Shaping a nanobody against DinB

The target is damage-inducible protein DinB, or possibly one domain of it. The site in question combines helices, the loops next to them and a stretch of strand, and offers a mix of hydrophobic, polar and charged groups.

Target sequence: MKSYFHQLFDYNYYCNKKLIEACSEMKEVSARTAELFSHILNAHHIWNARLNGSEPQYGVWDVHALSDWADIHYENQRASFELITNADDLEKRVGYENSEGRSFSNTLRDILFHILNHSTHHRAQIVAEIRASGAEPPALDYIFYKR

The binder is a 126-residue nanobody that begins without a reliably modelled position on DinB.

Starting sequence: QVQLVESGGGPVEAGGSLRLSCAASGRTSGINTMAWFRQAPGKEREFLSVLNWLVNKTSIADSVKGRFTMSRDPAKITVYLQMNGLKPEDTAVYYCAARNVIGRYTSTDEKGYDDWGQGTQVTVSS

Co-folded model of the target and the binder:
């Protein structure tokens, strides 16, 4: 299971890197695209911080400059790989509180999948924004990545 | 809930070493975090070290870094605090704490821990 999650996080890393490259080649990146991509980075960071028991450095809707995206993305990947590698049991339940003080319990496996699935969801919104701007977004289908 | 029992305290000479143990029992399957704190007479509890059970990762307070280390035995649901180079100012009651919900308090804040042991006395003579 760990090896599969490492592969899925490698795909997630590839996808965000492709979007950073595409956005860096654009004359202008829309505010909506910047908000959505920053949200992907922030949510991933917040989950990693929660699992490590550390304070998050970013709020969920903080906006990052395009020039910062690659470094935040790299650190998110490094931290997730460390978490997966060092975990004893991906089926262990993790109790946590949300920002409103409500308690929840999920398996470590489901939290890791949530990071990936949440990123995929918002990447689809970014792809739509890029296409609406007249630019050609990268092809991000998982099965094409694995060919 | 979780019951925590510390052991291994006692008198020790300055410069000496002690190894504290904290065995957990009860509803241990939900433990995310275990930590060591200490309280000297007339002082507030002081954070010493924490172990994240999910990923077997430890952190040590700067005040004891290099002298104290934390470890675990997952089969016994037990954590240890190895204390080297002990000083008279290390004289305190040492407490083990456990947390099963990662909350709004950081892992170094005593308010984030719901289950506490009764403590073990460490007395370092000069």
């Amino acid at each position: 299971m760990k090896s599969y999650f490492h592969q899925l996080f490698d795909y997630n890393y590839y996808c965000n890197k492709k979007l950073i490259e595409a956005c860096s080649e654009m004359k202008e990146v829309s505010a909506r695209t910047a908000e959505l991509f920053s949200h992907i980075l922030n949510a991933h960071h917040i989950w990693n911080a929660r699992l490590n028991g550390s304070e998050p450095q970013y709020g969920v809707w903080d906006v990052h400059a395009l020039s910062d995206w690659a470094d935040i993305h790299y650190e998110n990947q490094r931290a997730s790989f460390e978490l997966i590698t060092n975990a004893d049991d991906l089926e262990k339940r993790v109790g946590y509180e949300n920002s409103e003080g409500r308690s929840f319990s999920n398996t470590l496996r489901d939290i890791l999948f949530h990071i990936l699935n949440h990123s995929t969801h918002h990447r689809a919104q970014i792809v739509a924004e890029i296409r609406a701007s007249g630019a050609e977004p990268p092809a991000l289908d998982y099965i094409f990545y694995k060919r | 809930q979780v019951q925590l029992v510390e052991s291994g305290g006692g008198p020790v000479e300055a410069g000496g070493s002690l190894r504290l143990s904290c065995a957990a029992s009860g509803r241990t399957s939900g433990i995310n975090t275990m930590a060591w704190f200490r309280q000297a007479p007339g002082k507030e509890r002081e954070f010493l070290s924490v172990l994240n059970w999910l990923v077997n990762k430890t952190s040590i307070a700067d005040s004891v870094k290099g002298r104290f280390t934390m470890s675990r035995d997952p089969a016994k649901i037990t954590v240890y605090l190895q204390m080297n180079g002990l000083k008279p100012e290390d004289t305190a009651v040492y407490y083990c704490a456990a947390r099963n919900v990662i909350g709004r308090y950081t892992s170094t804040d005593e308010k984030g821990y719901d289950d506490w042991g009764q403590g073990t006395q460490v007395t370092v003579s000069s």

All structures and outcomes here are computed, with better and worse decided by predicted interface scores instead of measured affinities. Each round mutates the best nanobody so far, called the template, and is compared with it. Both chains are numbered sequentially, with no antibody numbering scheme.

What does I to L at position 102, in CDR3, do? It is predicted to improve binding, and becomes the template. The nanobody now settles into a pose, with L102 against the target's R50, L51 and Y96 and its backbone hydrogen-bonded to the strand at G95 and E97. Leucine branches farther from the backbone than isoleucine, which may fit this spot better.

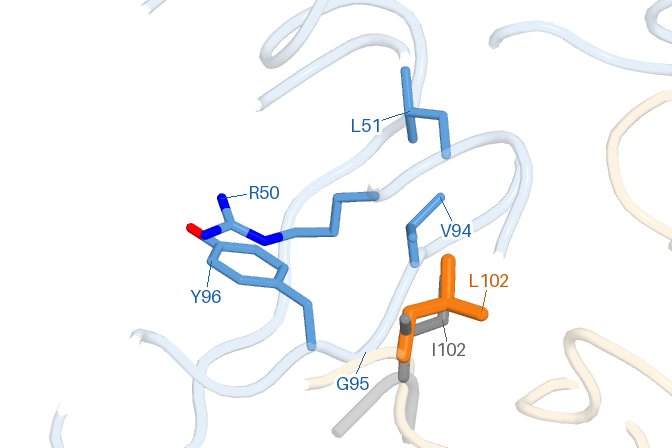
I to L at position 102 near the target's R50, L51 and Y96, with the old side chain gray, the new one orange and target residues blue. Only one of the repeated predictions is pictured each time, with dashes for its possible hydrogen bonds; the text goes by what most predictions agree on, which may be fewer bonds.

How about I to N at position 31 and N to D at 32, in CDR1, with N to Y at 52 in CDR2? The variant is far inferior by the score and is dropped. These positions hydrogen-bonded to the target's K92, G95 and L51, respectively, and now no dependable pose emerges. Aspartate cannot donate a hydrogen bond as asparagine does, and tyrosine is much bulkier, so either could contribute.

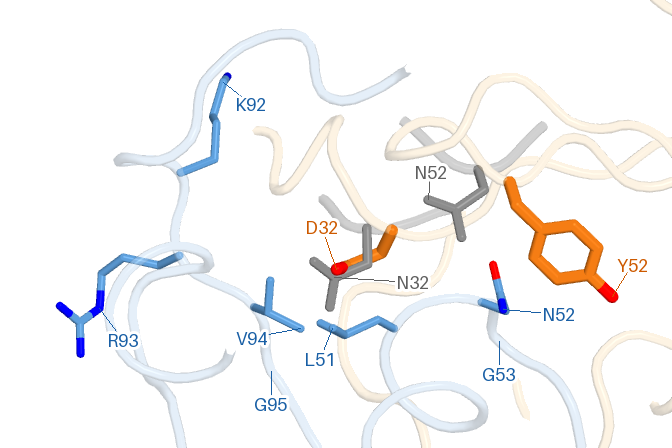
N to D at position 32 and N to Y at 52, near the target's L51 and G95.

What follows from V to N at position 55, in CDR2, and S to F at 107, in CDR3? The pair is predicted to bind far better and is carried forward. N55 still rests on the target's L83 and adds a hydrogen bond to its N52. F107 keeps the backbone bond to the target's G53 and lies against N52 and G53. The binder's N56 also gains bonds to N86 and D88, while L102 reaches V94, so the benefit may be spread widely.

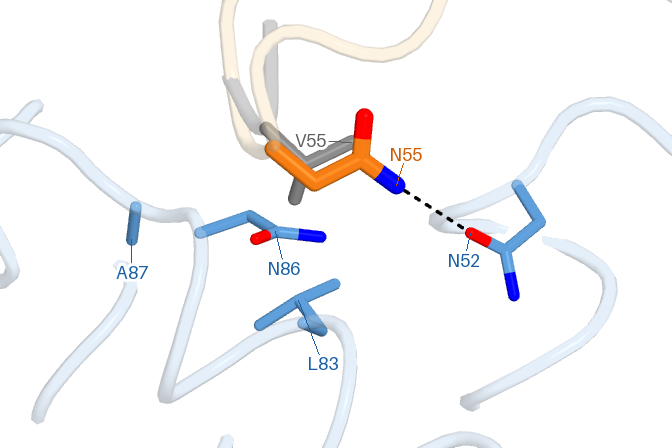
V to N at position 55 beside the target's N52, L83 and N86.

What if I to L at position 31 joins V to P at 101 and F to M at 107? Predicted binding is much worse, so the template stays. V101 had leaned on the target's Y96 and E97, but the variant has no trustworthy pose. Proline may distort the neighbouring backbone at 102 that pairs with the target's strand, though it is not tested alone.

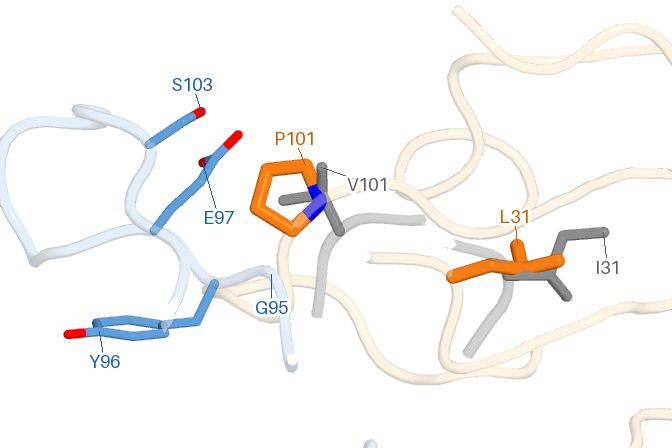
V to P at position 101 and I to L at 31, with the target's G95, Y96 and E97.

And N to E at position 56 with L to T at 102? These mutations are predicted to impair binding severely and are discarded. The pose becomes uncertain. Glutamate would put a negative charge where N56 bonded to the target's acidic D88, and threonine offers less hydrophobic surface to R50, L51 and V94.

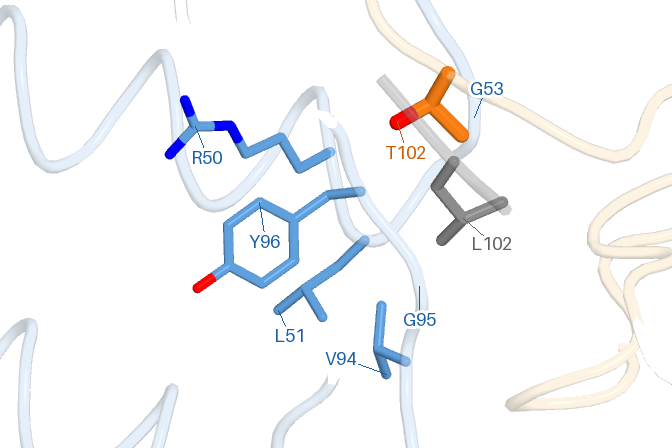
L to T at position 102 near the target's R50, L51 and V94.

How do N to V at position 100 and F to N at 107, both in CDR3, fare? The design is superior by the score and takes over as the template. Position 100 only grazes the target's G95 either way. N107 keeps the backbone bond to G53 and adds a hydrogen bond to the backbone of the target's N52. That polar fit may explain the gain, which comes even though L102 loses touch with L51.

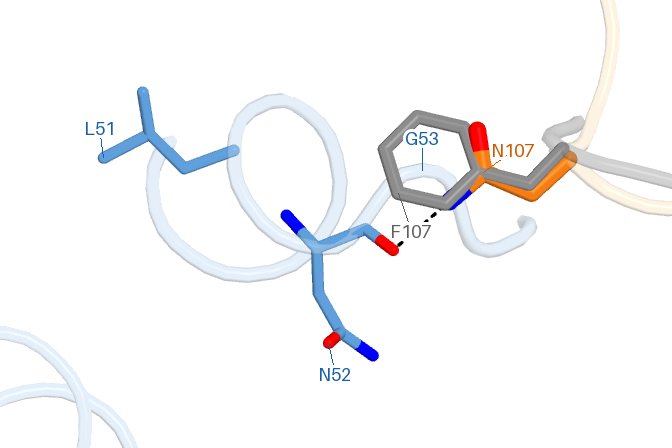
F to N at position 107 beside the target's N52 and G53.

What happens in CDR2 with N to T at position 52, L to V at 54 and N to S at 55? The result is predicted to bind far worse and is set aside, with no convincing pose. The shorter side chains may fall short of the target's L51, K92 and V94, which L54 covered, and of the hydrogen-bond partners of both asparagines.

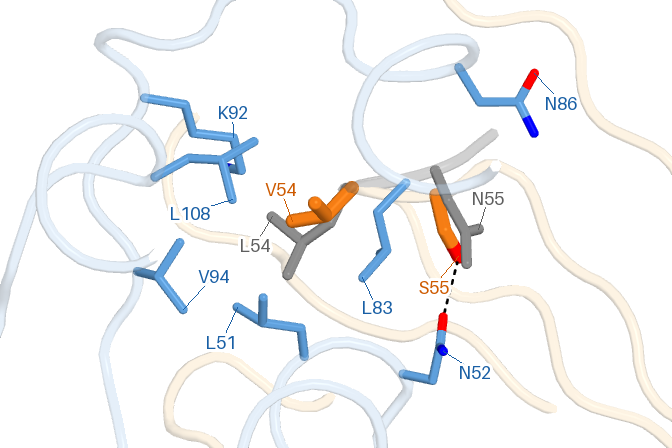
L to V at position 54 and N to S at 55, near the target's L51, N52 and V94.

What about N to G at position 32, N to V at 55 and K to R at 57? By the score this is far inferior, and the template holds. G32 loses a light contact with the target's strand, and V55 still touches L83 but cannot hydrogen-bond to the target's N52. R57 bonds to that asparagine instead, giving up the salt bridge K57 made with E82. The lost polar links probably contribute.

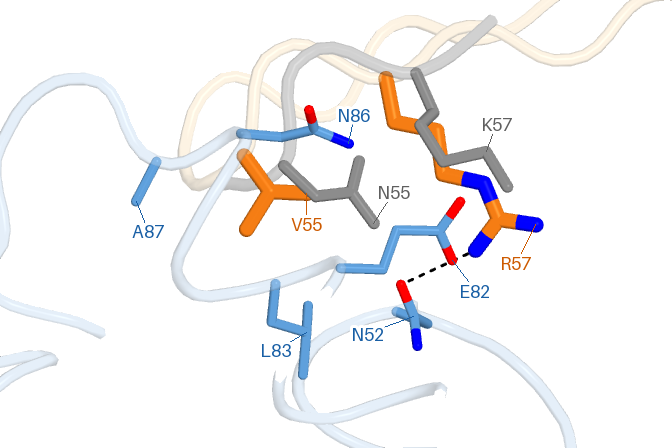
N to V at position 55 and K to R at 57, with the target's N52, E82 and L83.

Where do G to P at position 30, N to E at 32 and L to R at 54 lead? They are predicted to impair binding greatly and are not kept. Positions 30 and 32 had only brushed the target, whereas L54 sat against its L51, K92 and V94. A charged arginine on that largely hydrophobic patch could explain why no clear pose remains.

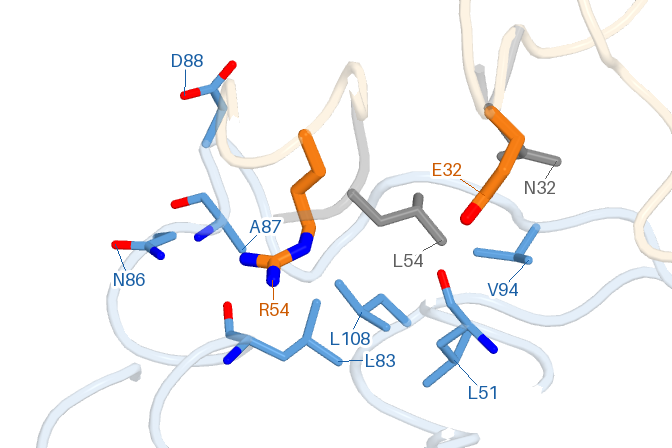
L to R at position 54 and N to E at 32, laid onto the earlier pose near the target's L51 and V94.

What comes of G to D at position 30, R to F at 104 and T to P at 106? This design is predicted to bind better, making it the new template. F104 trades a salt bridge with the target's E97 for packing against I46, R50, P56 and S99, a surface that plausibly suits an aromatic ring. P106 keeps contact with the target's S54 but loses E55, and D30 hardly meets K92. The binder's N52 also gains a bond to the backbone of the target's N52, and L102 regains L51.

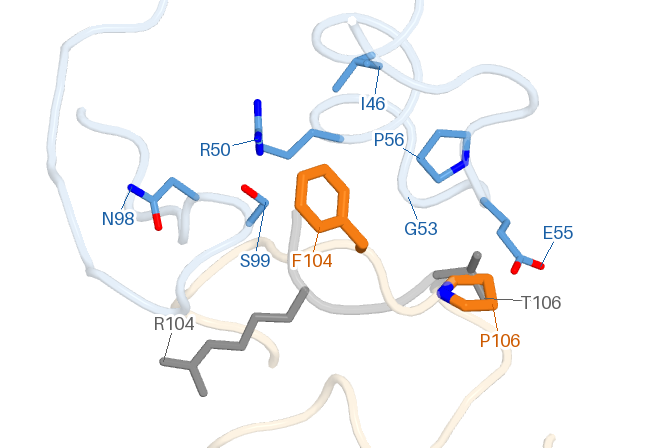
R to F at position 104 and T to P at 106, with the old binder laid onto the new pose near the target's I46, R50 and P56.

How does the nanobody take L to F at position 54, N to F at 55 and L to A at 102? It is far inferior by the score, so nothing carries over. No pose can be assigned with confidence. The rings may crowd CDR2, F55 cannot form the side-chain bond to the target's N52, and alanine is probably too small to span R50, L51, V94 and Y96.

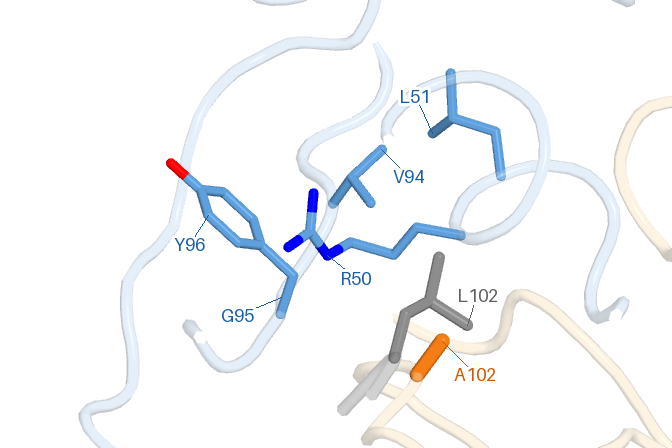
L to A at position 102, laid onto the earlier pose beside the target's R50, L51, V94 and Y96.

What is the effect of L to I at position 54 with N to F at 107? Predicted binding is worse, and the template stands. I54 exchanges the target's K92 for L108, and the binder's N32 bonds to G95. However, binder positions 107 and 52 both lose their hydrogen bonds to the backbone of the target's N52, and P106 leaves S54. Those losses may outweigh the gains.

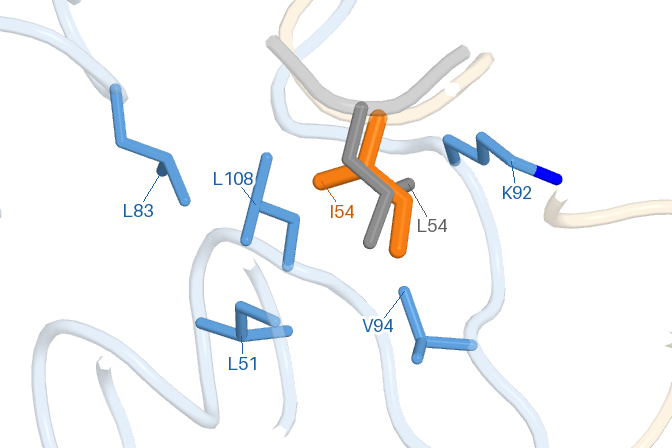
L to I at position 54 among the target's L51, K92, V94 and L108.

And W to Y at position 53, L to I at 54 and R to V at 99? The combination is superior by the score and becomes the template. I54 now reaches the target's L108 while retaining L51, K92 and V94, and the binder's N32 bonds to G95. Y53 just skims K92, and V99 makes no lasting contact. N107 loses its bond to the target's N52, so that bond seems dispensable. Since I54 appears in both a loss and a gain, its value may depend on the accompanying mutations.

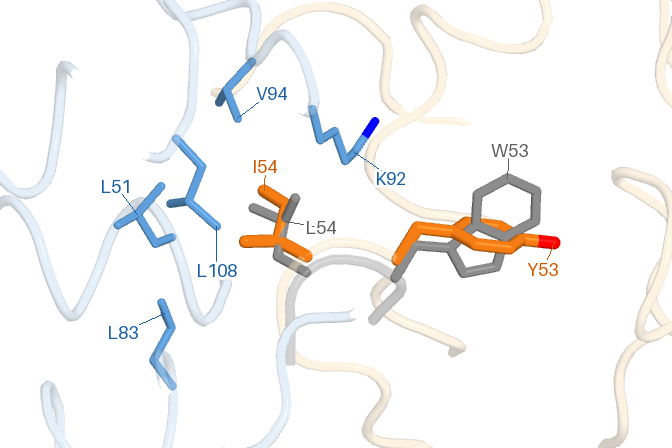
L to I at position 54 and W to Y at 53, near the target's L51, K92, V94 and L108.

What does K to R at position 57 do alone? The score is essentially unchanged, and the template keeps lysine. Both residues form a salt bridge with the target's E82, suggesting that either positive side chain serves. This mutation by itself is therefore unlikely to explain the earlier setback that included it.

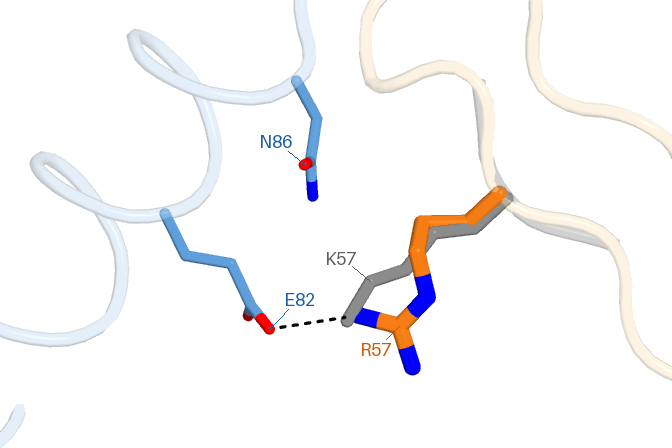
K to R at position 57 beside the target's E82 and N86.

What about I to L at position 54, V to N at 100 and L to I at 102? These reversions are predicted to bind far worse and are dropped. L54 loses the target's L108, and N100 remains marginal. I102 keeps its backbone bonds but loses V94, while F104 comes away from R50. V101 gains contact with G95 and N107 regains its bond to the target's N52, apparently too little to offset the poorer packing.

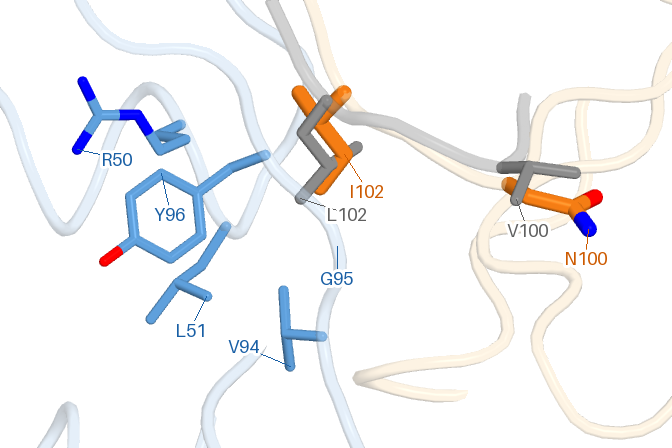
L to I at position 102 and V to N at 100, near the target's R50, V94 and Y96.

How do I to F at position 54, N to D at 55 and F to M at 104 turn out? They are predicted to impair binding heavily, leaving the template as it is. The model finds no firm pose. F54 may be too bulky, D55 changes the hydrogen bonding available to the target's N52, and M104 removes the ring that lay against R50.

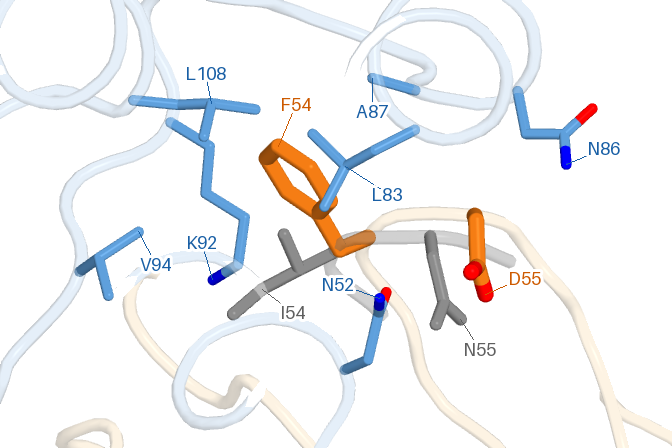
I to F at position 54 and N to D at 55, laid onto the earlier pose near the target's N52, L83 and V94.

The overall best is the template that gained Y53, I54 and V99. It is far superior to the start by the score, and its interface is predicted with confidence.

Final sequence: QVQLVESGGGPVEAGGSLRLSCAASGRTSDINTMAWFRQAPGKEREFLSVLNYINNKTSIADSVKGRFTMSRDPAKITVYLQMNGLKPEDTAVYYCAAVVVLGFYPNTDEKGYDDWGQGTQVTVSS

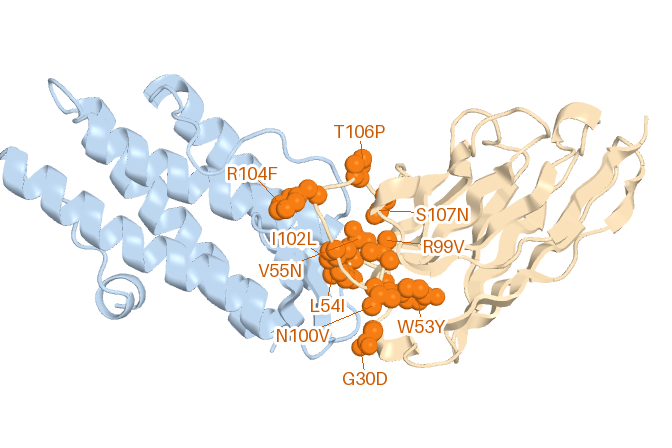
The final complex, with the target pale blue, the binder pale orange and side chains that differ from the start as orange spheres.

For this target, the predictions favor leucine at binder position 102, set against R50, V94 and Y96 with its backbone paired to G95 and E97. They also favor isoleucine or leucine at 54, over the target's L51 and V94. The best design supports these with V101 against the target's Y96 and E97, F104 against R50, and P106 against S54.

Around that core, the predictions favor asparagines at binder positions 32, 52, 55, 56 and 107, which meet the target's G95, L51, N52, N86, D88 and G53 through side-chain or backbone hydrogen bonds. Positive residues face the target's acids, with lysine or arginine at 57 for E82 and framework R72 for D88.

The predictions argue against isoleucine or smaller residues at 102, and against shrinking, enlarging or charging position 54. Proline at 101, acids at 32, 55 or 56, and other replacements for N52 or N55 in the binder also accompany poor scores. Most of these are tried only in combination, so their individual costs remain uncertain.